A nanobody against a cyanobacterial blue copper protein

The target is a protein from Cyanobacterium containing a blue (type 1) copper domain, and the sequence used may be only part of the whole. The site is built on strands spanning Thr51 to Ala55, Leu65, and Leu75 to Val77, bordered by loops that carry prolines and acidic residues. Every structure and every effect described here comes from computation, not measurement.

Target sequence: MVRAKTIVKSLLAVVALTGLAACQTELEVPNDAVSGDGTVDENVMLNTQPTISVAMNAEGREFSLDGDEEANPTLSVPQGSMVEVTFCSTGGTHDWVVDELNVATEQVSDGDECSTVQFTADQVGEFEYYCSVGNHREEGMVGVLIVE

Starting nanobody: QVQLQESGGGLVQPGGSLRLSCAASGFTFSGYAIGWFRQAPGKEREFVAASNWFETYKNYADSVKGRFTISTDNAKNTVYLQMNSLNSGDTAVYYCAANNNYFSVTPDEGRYDYWGQGTQVTVSS

Numbering runs sequentially along each chain and follows no antibody scheme. At the start, the binder's CDR3 sets Phe103 among the target's Val54, Leu65, Leu75, Ser76 and Val77. Binder Tyr102 rests on target Ile52 and makes a main-chain hydrogen bond with Ser53, while binder Arg111 forms a salt bridge with target Asp66. From CDR2, Phe54 lies against the target's Pro78, Thr56 meets its Ser76, and Tyr57 hydrogen-bonds to the backbone of its Thr74. Mutations are always in the binder, and each candidate is made from, and compared with, the best design so far.

The first candidate has isoleucine in place of Phe54 and is predicted to bind more weakly. The phenyl ring lay against the target's Pro78, and without it the complex cannot be modelled with confidence. Aromatic faces stack well on proline, which a branched aliphatic chain may be unable to mimic.

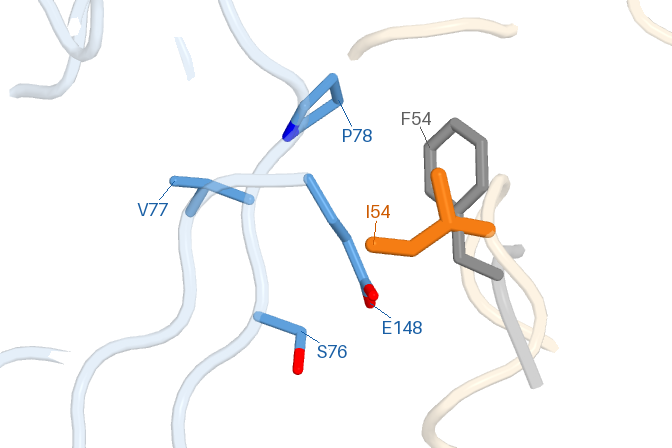
Isoleucine in place of Phe54 near target Ser76, Val77 and Pro78, with the old side chain gray, the new one orange and target residues blue. These views use one predicted model apiece and draw its polar contacts as dashes; the discussion ignores those that don't recur across predictions.

Next come tyrosine in place of Phe54, isoleucine in place of Tyr102 and lysine in place of Arg111, which together score below the starting design. The original residues engaged the target's Pro78, Ile52 and Ser53, and Asp66, respectively. No reliable pose emerges, and the loss cannot be assigned to any one mutation.

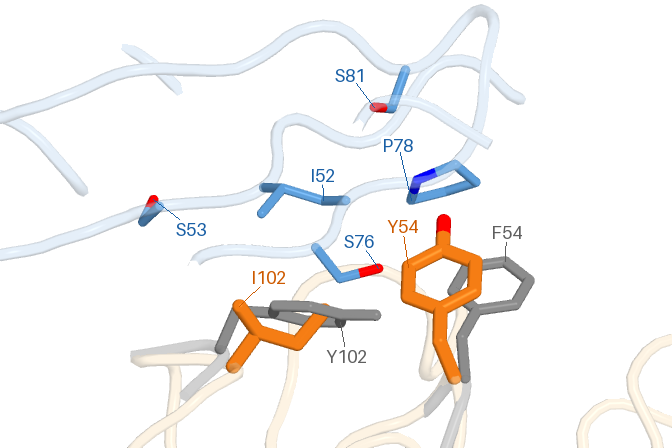
Isoleucine in place of Tyr102 and tyrosine in place of Phe54, with target Ile52, Ser53, Ser76 and Pro78.

With arginine in place of Ser30, in CDR1, the predicted binding is weaker. The serine only grazed the target's Pro50 and Ile52, and the new candidate's placement is uncertain, so the contacts offer no explanation.

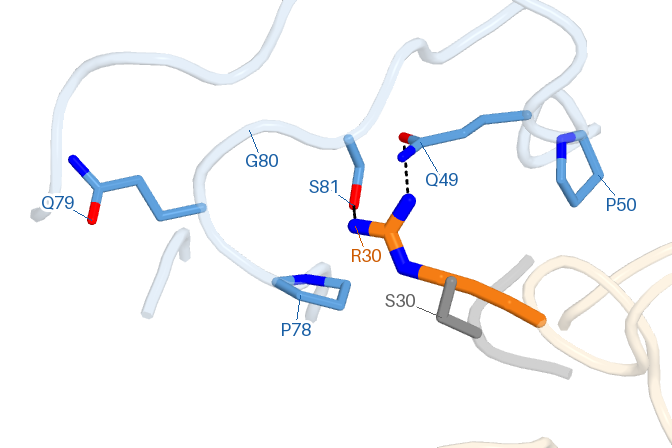
Arginine in place of Ser30, with target Gln49, Pro50, Pro78 and Gln79.

Tryptophan in place of Phe54 scores below the starting design and yields no dependable pose. Being aromatic is apparently not enough beside the target's Pro78, where the larger indole may fit less well than a phenyl ring.

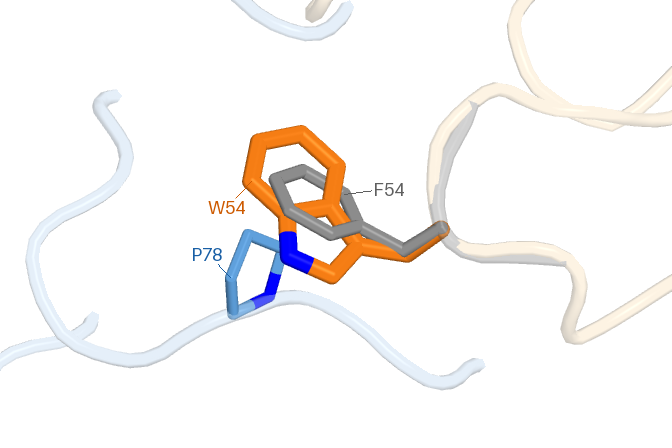
Tryptophan in place of Phe54, with target Pro78.

A candidate with alanine in place of Arg111 is predicted to bind more weakly. A methyl group cannot make the salt bridge to the target's Asp66, and the docking becomes uncertain.

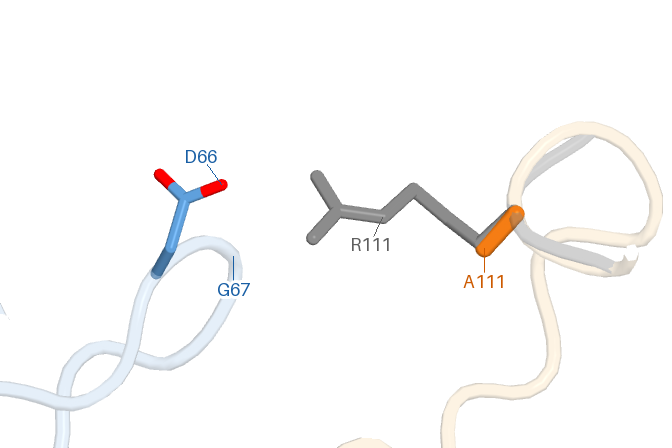
Alanine in place of Arg111, with target Asp66 and Gly67.

Asparagine in place of Arg111 also scores lower, again without a trustworthy pose. The amide is polar but short and neutral, so the two substitutions suggest that the target's Asp66 is best met by a long, positively charged side chain.

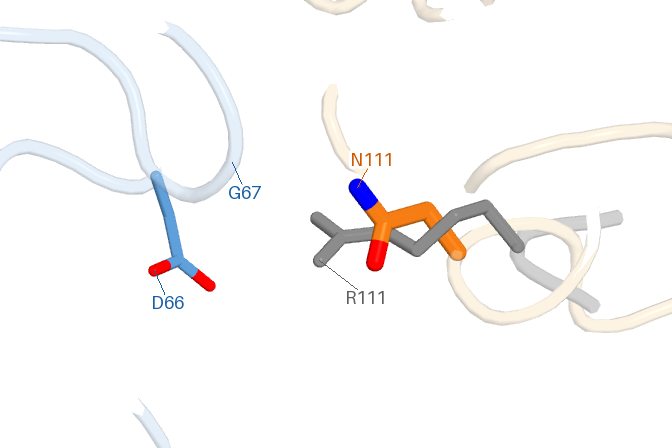
Asparagine in place of Arg111, with target Asp66 and Gly67.

The next candidate combines serine in place of Phe27, lysine in place of Ser30 and tyrosine in place of Asn101, and is predicted to bind much more tightly. Position 27 has no lasting contact with the target before or after, and Lys30 only brushes its Pro50 and Ile52, as the serine did. The visible difference is in CDR3, where Asn101 scarcely reached the target's Ser53, Val54 and Ala55 and Tyr101 now lies against them. A broad ring is well suited to covering such small side chains, making it the likeliest contributor, though this candidate cannot separate the mutations. All three are carried forward in the new best design so far.

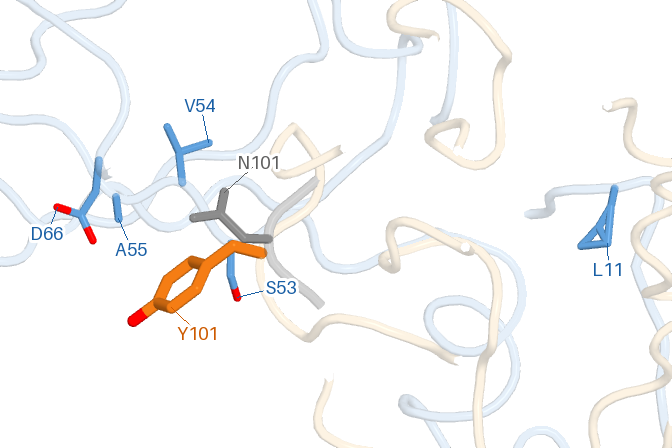
Tyrosine in place of Asn101, with target Ser53, Val54, Ala55 and Asp66.

On that background, arginine in place of Phe54 scores far lower. The ring that covered the target's Pro78 gives way to a flexible, charged chain, probably a poor partner for that nonpolar surface, and no convincing complex is found.

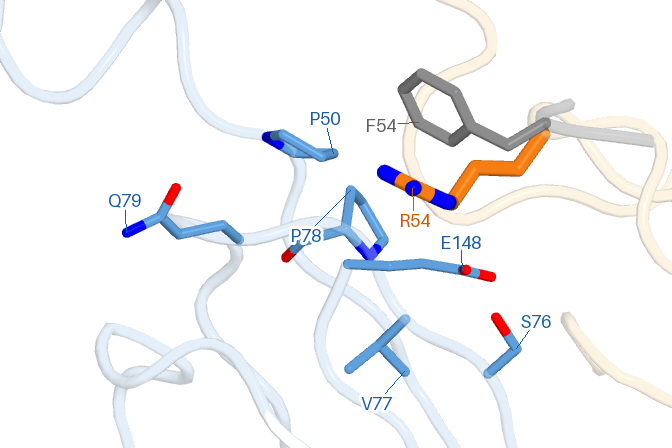
Arginine in place of Phe54, with target Pro50, Ser76, Pro78 and Glu148.

Glycine in place of Tyr101, isoleucine in place of Phe103 and tyrosine in place of Arg111 together give much weaker predicted binding and no reliable pose. This candidate gives up the ring on the target's Ser53 to Ala55, the ring in its hydrophobic patch around Leu65 and Leu75, and the charge facing its Asp66. Any of these could matter, and their shares are unknown.

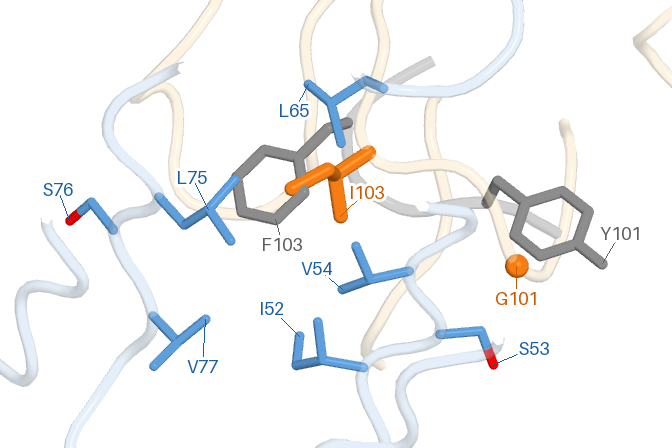
Isoleucine in place of Phe103 and glycine in place of Tyr101, with target Ser53, Val54, Leu65, Leu75 and Val77.

Arginine in place of Tyr57 scores above the best design so far. In that design, the tyrosine rests on the target's Leu65. Arginine keeps this contact and adds salt bridges to the target's Asp68 and Glu70. Its aliphatic stem and charged tip seem well matched to a leucine beside an acidic loop. The pose also shifts, bringing the binder's Lys30 against target Pro50, so the gain may not be entirely local. Arg57 is kept.

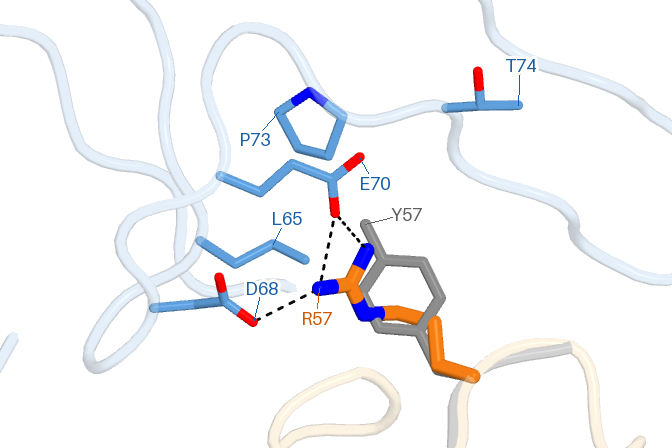
Arginine in place of Tyr57, with target Leu65, Asp68, Glu70 and Thr74.

With isoleucine in place of Gly31, the nanobody is predicted to bind far more weakly. The glycine lightly touched the target's Pro50 and Thr51, and the mutant cannot be placed with confidence. There may be no room for a branched side chain, or CDR1 may need glycine's backbone freedom.

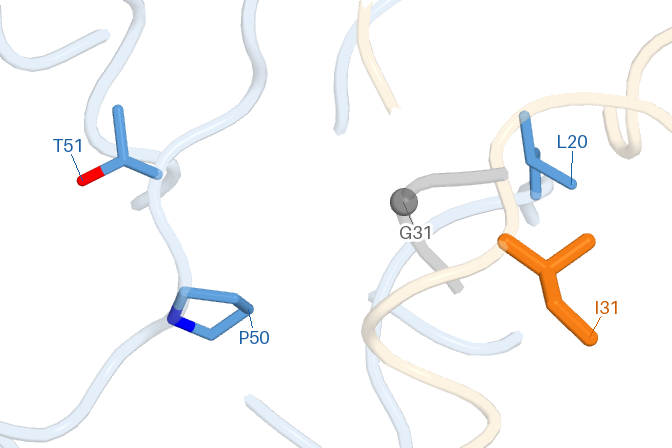
Isoleucine in place of Gly31, with target Pro50 and Thr51.

Alanine in place of Tyr101 scores far below the best design so far. Where the ring covered the target's Ser53, Val54 and Ala55, the methyl group just reaches Ser53. The binder moves, and its Phe103 loses contact with target Ser76. This single mutation shows how much the predicted interface now depends on Tyr101, which may also help seat the rest of CDR3.

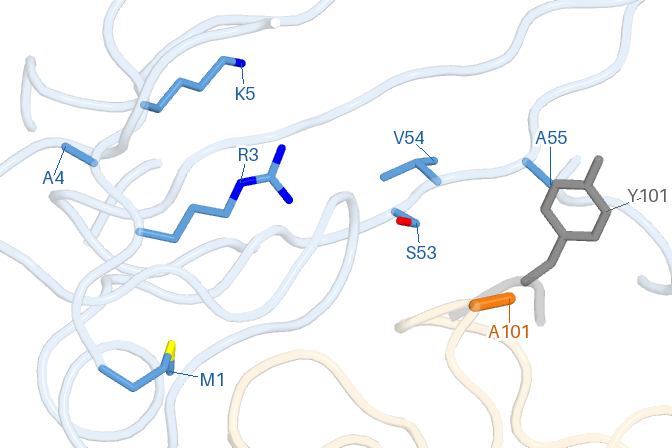
Alanine in place of Tyr101, with target Ser53, Val54 and Ala55.

Isoleucine in place of Phe54, now on the Arg57 background, gives much weaker predicted binding. This time there is a pose to inspect: the binder shifts, and the isoleucine sits on the target's Ser76 instead of Pro78. That supports the idea that the phenyl ring anchors CDR2 on the proline, a role the gains elsewhere do not make dispensable.

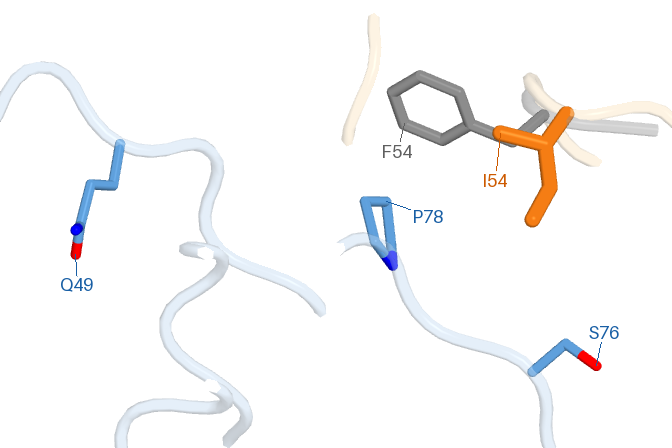
Isoleucine in place of Phe54, with target Gln49, Ser76 and Pro78.

A candidate with histidine in place of Gly26 is predicted to bind more tightly and becomes the best design so far. Neither residue makes a persistent contact with the target, so the contacts do not account for the gain. The pose shifts, and an indirect effect through the shape of CDR1 is possible.

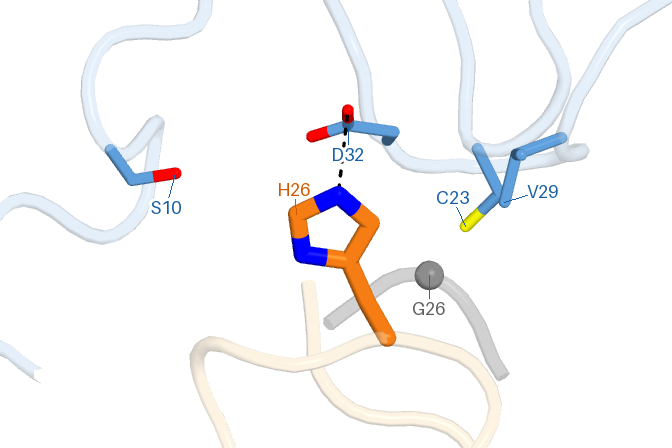
Histidine in place of Gly26, with target Ser10, Cys23, Val29 and Asp32.

Valine in place of Tyr114 scores about level with the best design so far. The pose moves, but neither side chain steadily engages the target, consistent with a position outside the interface. The tyrosine stays.

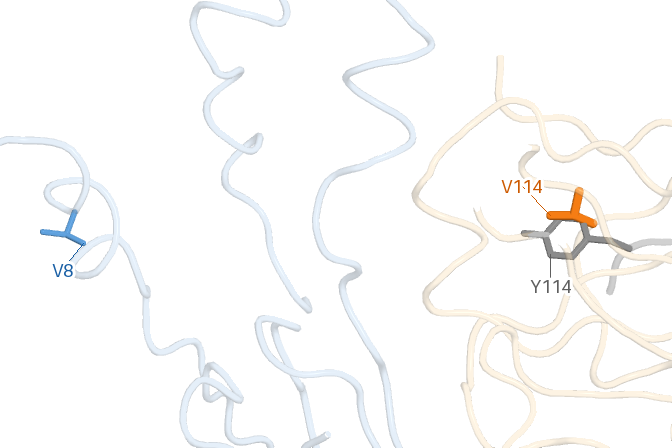
Valine in place of Tyr114, with target Val8.

The best design overall is therefore the one carrying His26, Ser27, Lys30, Arg57 and Tyr101. It scores far above the starting nanobody, and its interface is predicted with confidence.

Final nanobody: QVQLQESGGGLVQPGGSLRLSCAASHSTFKGYAIGWFRQAPGKEREFVAASNWFETRKNYADSVKGRFTISTDNAKNTVYLQMNSLNSGDTAVYYCAANNYYFSVTPDEGRYDYWGQGTQVTVSS

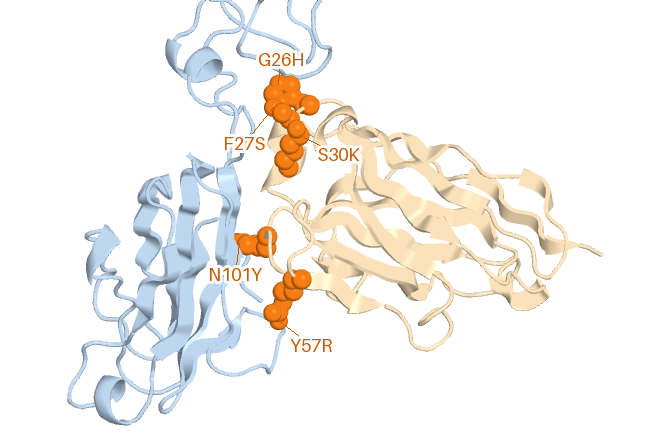
The final complex, with the target pale blue, the binder pale orange and side chains that differ from the start as orange spheres.

The predictions favor a binder that covers this target's strands with aromatic rings and meets its acidic loop with arginines. In CDR3, that means Tyr101 over the target's Ser53 to Ala55, Tyr102 on its Ile52 with a main-chain hydrogen bond to Ser53, and Phe103 among its Val54, Leu65 and Leu75 to Val77. The case for Tyr102 and Phe103 rests mainly on their contacts, since neither was changed alone. In CDR2, position 54 prefers phenylalanine, which finishes against the target's Pro50 and Pro78, while the untested Thr56 sits on its Ser76. Long, positive side chains suit the acidic edge, with binder Arg111 facing Asp66 and binder Arg57 reaching over Leu65 to Asp68 and Glu70. Histidine at binder position 26 is favored for reasons that remain unclear. The changes the predictions argue against are isoleucine, tryptophan or arginine at 54, a small residue at 101, a short neutral one at 111, isoleucine at 31 and, at least in the starting design, arginine at 30.